A minibinder against bacterial ribosomal protein bL21

The starting design is a helical minibinder of 81 residues that lays its first and fourth helices across the strands of its target, the bacterial large ribosomal subunit protein bL21. All structures and outcomes here are computed, not measured, with each effect reflecting how a model rates the predicted interface.

Target sequence: MYAIVESGGKQYKVEEGSTLRVEKIDFEIGQEIELDRVLMVVKDEEIIIGQPLEKSRVIAEVVDQDRHRKIRIFKFKRRKNYRRKIGHRQPYTALVVKRIEI

Starting design: SREETRREILRLIKRIFRRMDRGGVERDIEALLEALGEMLGLSADEVERIVMAAAEKAEGPTENDVILVLLSYAVRVAKAQ

Modelled complex:
Amino acid sequence: MYAIVESGGKQYKVEEGSTLRVEKIDFEIGQEIELDRVLMVVKDEEIIIGQPLEKSRVIAEVVDQDRHRKIRIFKFKRRKNYRRKIGHRQPYTALVVKRIEI
Amino acid sequence: SREETRREILRLIKRIFRRMDRGGVERDIEALLEALGEMLGLSADEVERIVMAAAEKAEGPTENDVILVLLSYAVRVAKAQ
Repeated sequence: MYAIVESGGKQYKVEEGSTLRVEKIDFEIGQEIELDRVLMVVKDEEIIIGQPLEKSRVIAEVVDQDRHRKIRIFKFKRRKNYRRKIGHRQPYTALVVKRIEI
Repeated sequence: SREETRREILRLIKRIFRRMDRGGVERDIEALLEALGEMLGLSADEVERIVMAAAEKAEGPTENDVILVLLSYAVRVAKAQ
């Protein structure tokens, strides 16, 4: 079972047991949190959107608070060398997905 | 028909979502952009520009970040109809 969740204005693909790096959230390592902005779930080859997800949530545990390494941008329609100003290392919260509740 | 297009959008969302981590989704992405354009009265290029503008609000979006913006947009279009 997979889902798209939204946190901090960004979207993430999640499944139970996966790890993800979200925009920093002020929680302590070891805390469980709820991600309640679930946009889509795929379960048993069925896509679920809209009203069935109104009470859905993803339960995750905070496992780290750190900063990203610098990365290059990639466009999905075509590959090209993209040179841009190296930005700041963005803070992130690392989460482990415990369960997806519909 | 709009209903056929909506069903195609949902099918493409599911296919892309399952395979995006392994790659090889470029043709399905092109088809999704075309189907979204059909629903919205826009060209596929115009839909792509909308998705790219949304994705570029974040600093340094990865390929998967951009695909997730596309899929989230497509979900919203499918829900509206």

From helix 1, the binder's I13 and F17 meet a largely hydrophobic patch that includes target I4, M40, V42 and I47. Helix 4 runs alongside, setting L68, L71, S72 and V75 on a surface stretching from target Q11 to I49. Salt bridges include binder D21 to target K13 and binder D65 to target K10. Each trial makes one substitution in the current lead, the best design so far, and is judged against it.

Trial 1 is F17N, in helix 1. The phenylalanine lies against target Y2, A3, I4, K13, M40 and V42, with a backbone hydrogen bond to K13. The variant is predicted to be a far worse binder and is set aside. The model cannot place it with confidence, probably because a small polar amide cannot cover the nonpolar surface that the ring buries.

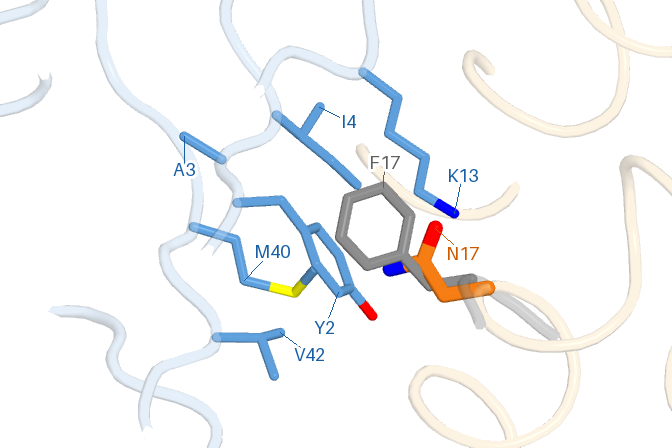
F17N among target Y2, A3, I4, K13, M40 and V42, with the old side chain in gray, the new one in orange and target residues in blue. The close-ups each come from a single predicted structure, whose polar contacts are dashed; some don't hold up in repeat predictions, and the text doesn't count them.

Trial 2, A58Q, changes a loop alanine that rests against target K10. Predicted affinity turns out higher, and the substitution is carried forward. Glutamine keeps that contact and adds a hydrogen bond to target Q11, while the binder's neighboring E59 settles against target Q90. The longer side chain seems to reach a polar partner that a methyl group cannot use.

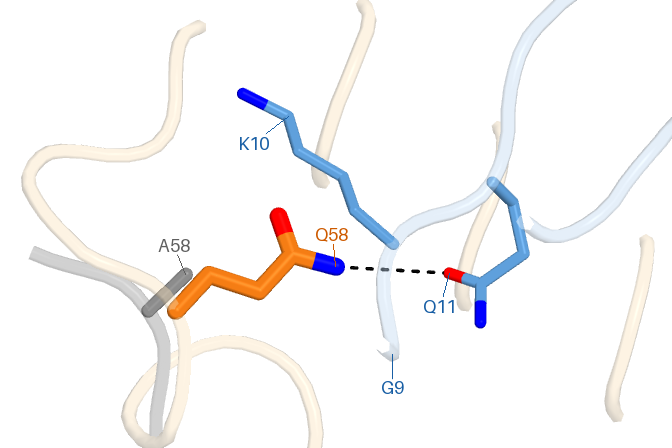
A58Q beside target G9, K10 and Q11.

Trial 3 is R18L, at a helix 1 arginine that forms a salt bridge with target E45. The model says this greatly strengthens the interface, and the variant becomes the current lead. Leucine lies against target Y2 and V42, and binder K79 picks up contact with target I49. Since Y2 and V42 also touch the binder's F17, I read this as an extension of the hydrophobic patch that is worth more than the ion pair it replaces.

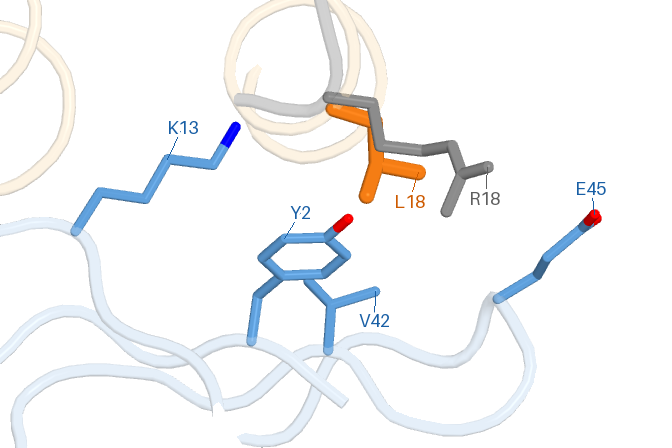
R18L with target Y2, K13, V42 and E45.

Trial 4, E59Q, removes the charge from a loop glutamate that touches target Q90 and hydrogen bonds to it. This is predicted to be a neutral change, so E59 stays. Glutamine makes both contacts too, suggesting that neither needs a charge.

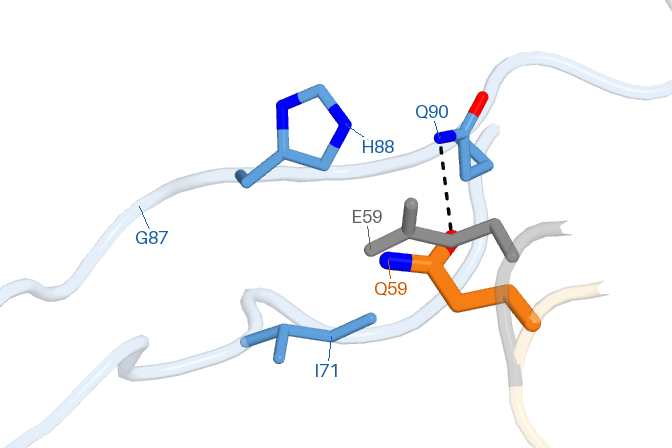
E59Q near target I71, G87, H88 and Q90.

Trial 5, E59D, keeps the charge but shortens the same side chain facing target Q90. Computed affinity is essentially unchanged, and the current lead stands. Aspartate preserves the hydrogen bond and the packing, although binder D65 stops leaning on target K10. The position appears to tolerate modest differences among polar side chains.

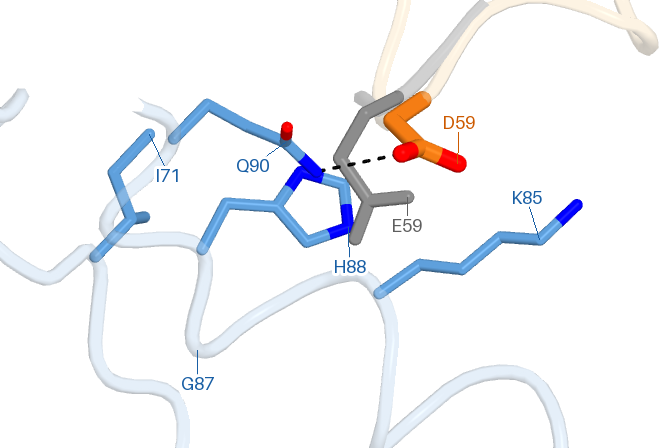
E59D near target I71, K85, H88 and Q90.

Trial 6, F17L, returns to the ring that spans target Y2, A3, I4, K13, M40 and V42. In the model the interface weakens sharply, so F17 is retained. Leucine still reaches target I4, K13 and M40 and keeps the backbone hydrogen bond, but it misses Y2, A3 and V42, and binder L18 also loses target V42. Taken with the asparagine result, this suggests that the site needs the breadth of the ring as well as its hydrophobicity.

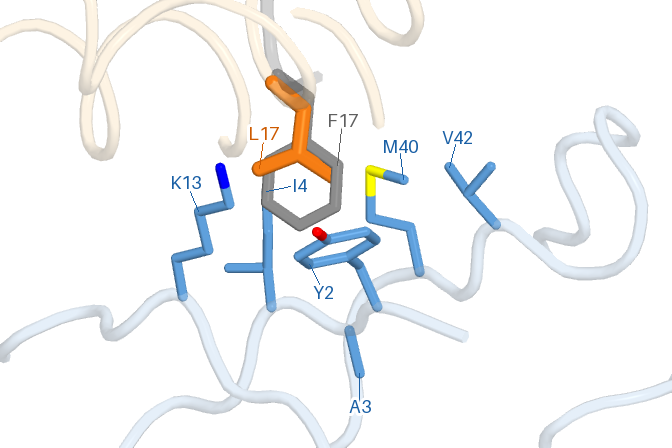
F17L among target Y2, A3, I4, K13, M40 and V42.

Trial 7 is P61A, at a loop proline that only grazes target R72, I73 and F74. The prediction is for much the same binding, and the substitution is not kept. Alanine makes no lasting contact with the target, so neither the proline's light touch nor its rigidity seems to matter much.

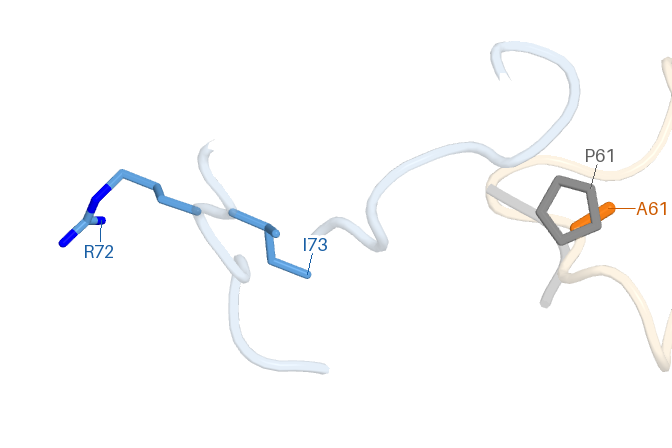
P61A beside target R72 and I73.

Trial 8, V75F, enlarges a helix 4 valine seated on target M40 and I49. Predicted affinity comes out far lower, and valine stays. No reliable bound arrangement emerges. My inference is that the ring is too bulky for a place where the helix already lies close to the target.

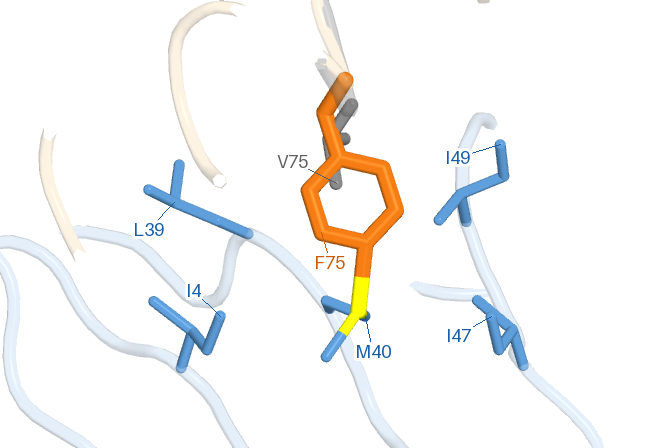
V75F with target I4, L39, M40, I47 and I49.

Trial 9, A78F, puts a ring one turn further along helix 4, where alanine just brushes target I49. The model leaves the interface about as strong as before, and the current lead is unchanged. The phenylalanine finds no stable partner on the target, so its extra surface presumably goes unused. Elsewhere, binder K14 gains contact with target I47 while binder K79 loses target G50.

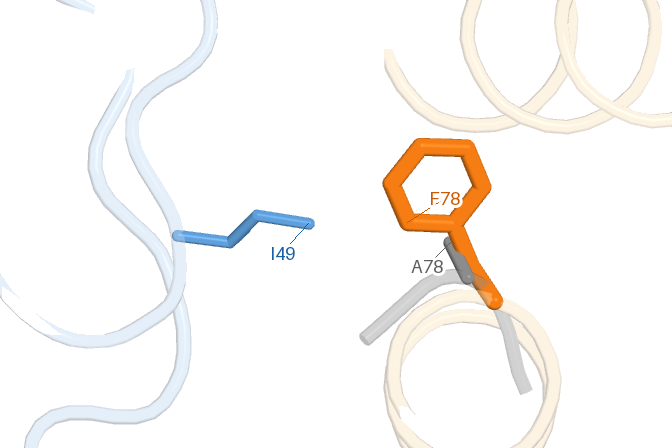
A78F near target I49.

Trial 10 is G60A, at a loop glycine in marginal contact with target I71, R72 and I73. It is computed to be roughly neutral and is not carried forward. Alanine has no consistent target contact, binder E59 no longer rests on target Q90, and binder D65 loses both its packing and its salt bridge with target K10. Those interactions apparently contribute little.

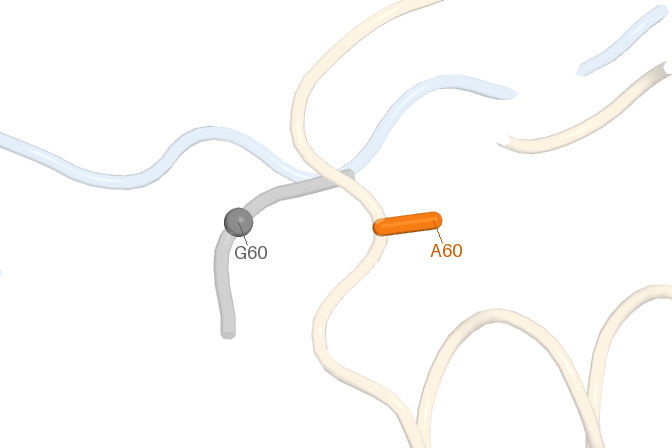
G60A, with the old binder laid onto the new pose and no target residue close enough to draw.

Trial 11, S72A, takes the hydroxyl off a helix 4 serine that sits against target Q11. Modelled affinity falls a long way, so serine is kept. Alanine fails to hold that contact and the binder shifts, losing the packing of its E59, D65 and K79 on target Q90, K10 and I49, respectively. The small polar side chain may help set the helix in register, though no specific hydrogen bond is seen to account for it.

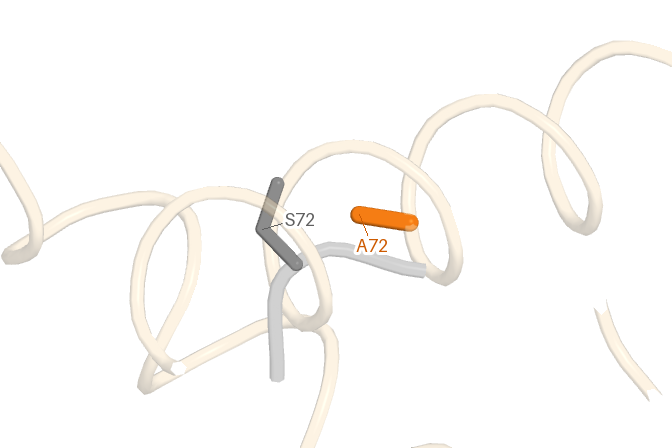
S72A, with the old binder superimposed on the new pose and no target residue within drawing range.

Trial 12 is T5L, early in helix 1, where threonine has no regular contact with the target. The model finds the interface neither stronger nor weaker, and T5 remains. Leucine does not engage the target either, which probably explains why the added hydrophobicity earns nothing.

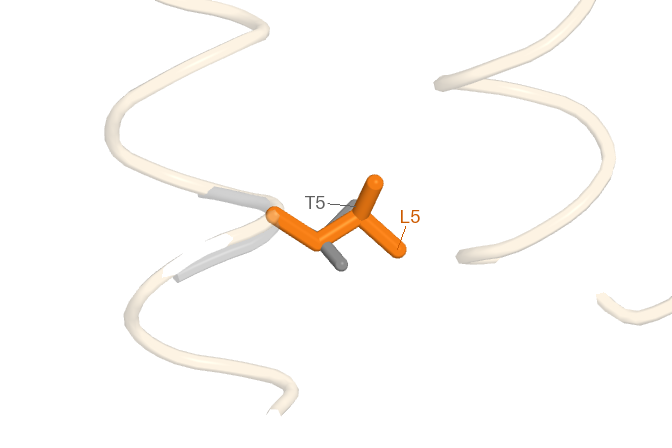
T5L, with no target residue near enough to be shown.

Trial 13, D45E, lengthens a helix 3 aspartate that only just reaches target R78. The variant is expected to bind about equally well and is not adopted. The glutamate does form a salt bridge with that arginine. At the edge of an interface, the cost of shedding water and ordering two flexible side chains may cancel such a gain.

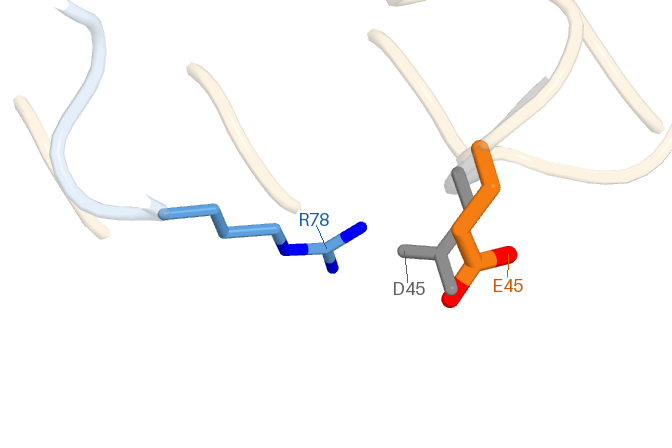
D45E facing target R78.

Trial 14, E56D, shortens a helix 3 glutamate that lies against target Y82 and hydrogen bonds to it. Predicted affinity holds about level, and the current lead stays. Aspartate loses both interactions, and binder D65 loses its packing on target K10, so the tyrosine contact looks dispensable.

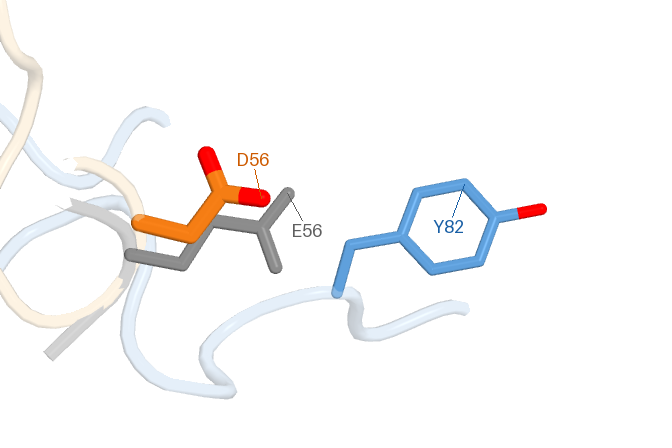
E56D beside target Y82.

Trial 15, E26R, reverses the charge of a helix 2 residue with no persistent target contact. According to the model, the interface becomes much weaker, and the substitution is dropped. Arginine makes no persistent contact either, yet the binder moves, and its E59 and D65 stop packing against target Q90 and K10. The contacts do not explain a loss this large. Longer-range repulsion from basic target residues such as K77 is one possibility.

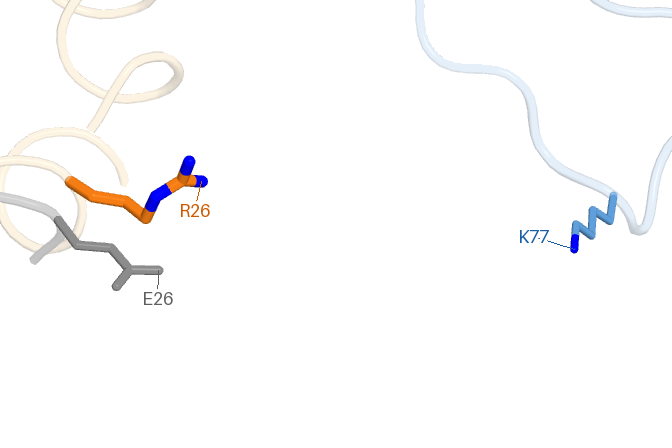
E26R with target K77.

Trial 16 is L71K, at a helix 4 leucine that touches target I4 only lightly in the current lead. The prediction is a far poorer binder, so leucine remains. The model settles on no convincing complex. Lysine would probably bring a charge into nonpolar surroundings, and it might also disturb the packing of the binder's own helices.

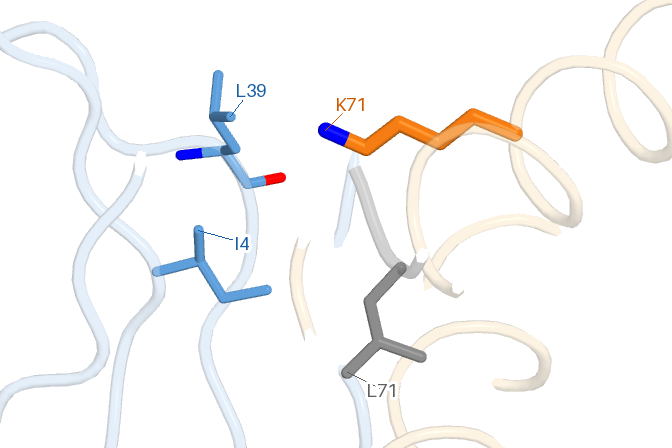
L71K near target I4 and L39, with the variant laid onto the earlier design's pose.

Trial 17, V75W, revisits the valine on target M40 and I49. Computed affinity drops steeply, and the variant is discarded. As with phenylalanine, the binder cannot be placed with any certainty. Both replacements are largely hydrophobic, which points to size and shape as the likely problem.

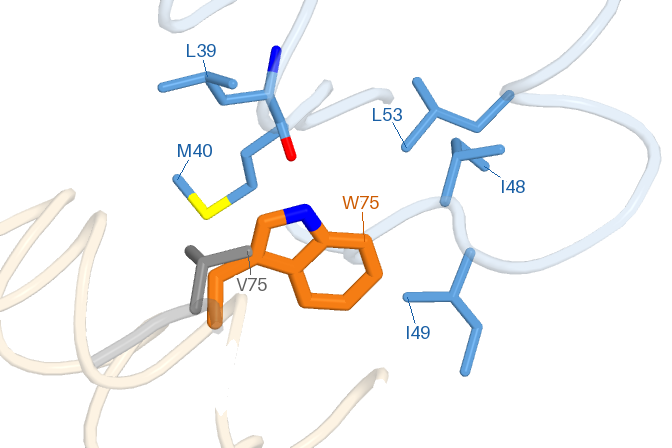
V75W with target L39, M40, I48, I49 and L53.

Trial 18, I13M, replaces a helix 1 isoleucine that contacts target M40 and I47. The model says the interface is stronger, and this becomes the current lead. Methionine keeps only target I47, but binder L10 now reaches target I49, while binder D65 gives up its packing on target K10. A flexible, unbranched side chain may let the helix settle more comfortably, though the contacts alone do not establish that.

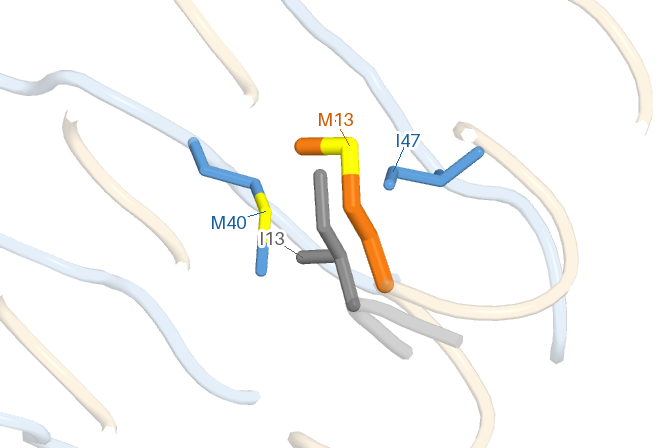
I13M beside target M40 and I47.

Trial 19 is L68W, at a helix 4 leucine nestled among target I4, Q11, Y12 and K13. It is predicted to bind far worse, and L68 is kept. There is no dependable model of the complex to inspect, but the indole probably overfills a space that leucine already fits.

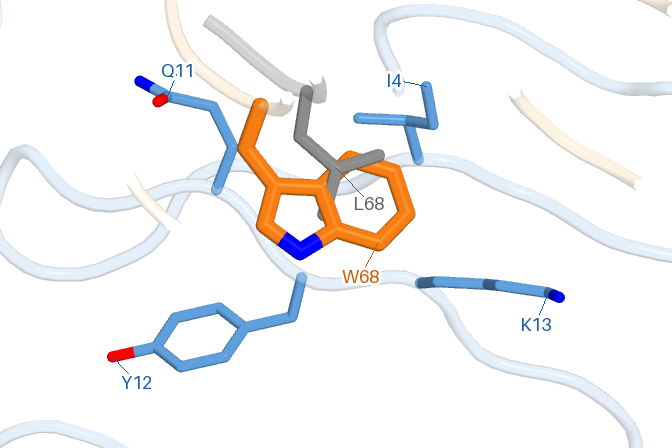
L68W among target I4, Q11, Y12 and K13.

The best design of the series carries A58Q, R18L and I13M. It ranks far above the start, and its interface is predicted with confidence.

Final design: SREETRREILRLMKRIFLRMDRGGVERDIEALLEALGEMLGLSADEVERIVMAAAEKQEGPTENDVILVLLSYAVRVAKAQ

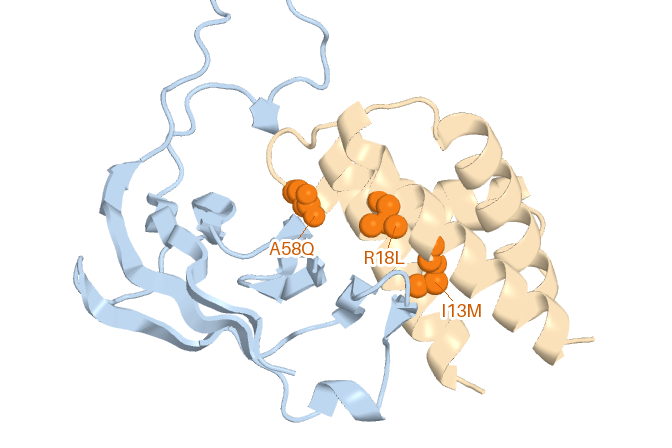
The whole final complex, with the target in pale blue, the binder in pale orange and the side chains that differ from the start as orange spheres.

The predictions favor a binder that covers the hydrophobic face of this target's strands with closely fitted side chains. On helix 1, that means a broad aromatic ring at 17, leucine in preference to arginine at 18 against target Y2 and V42, and methionine at 13 against target I47. On helix 4, they favor leucines at 68 and 71, a compact valine at 75 on target M40 and I49, and serine at 72 against target Q11, which a glutamine at binder position 58 also engages through a hydrogen bond.

Adjusting the polar contacts at binder positions 45, 56 and 59 makes little predicted difference, as does adding hydrophobic bulk that does not engage the target. The changes to avoid in the binder are a smaller side chain at 17, large aromatics at 68 or 75, loss of the hydroxyl at 72, and a positive charge at 71 or, for less clear reasons, at 26.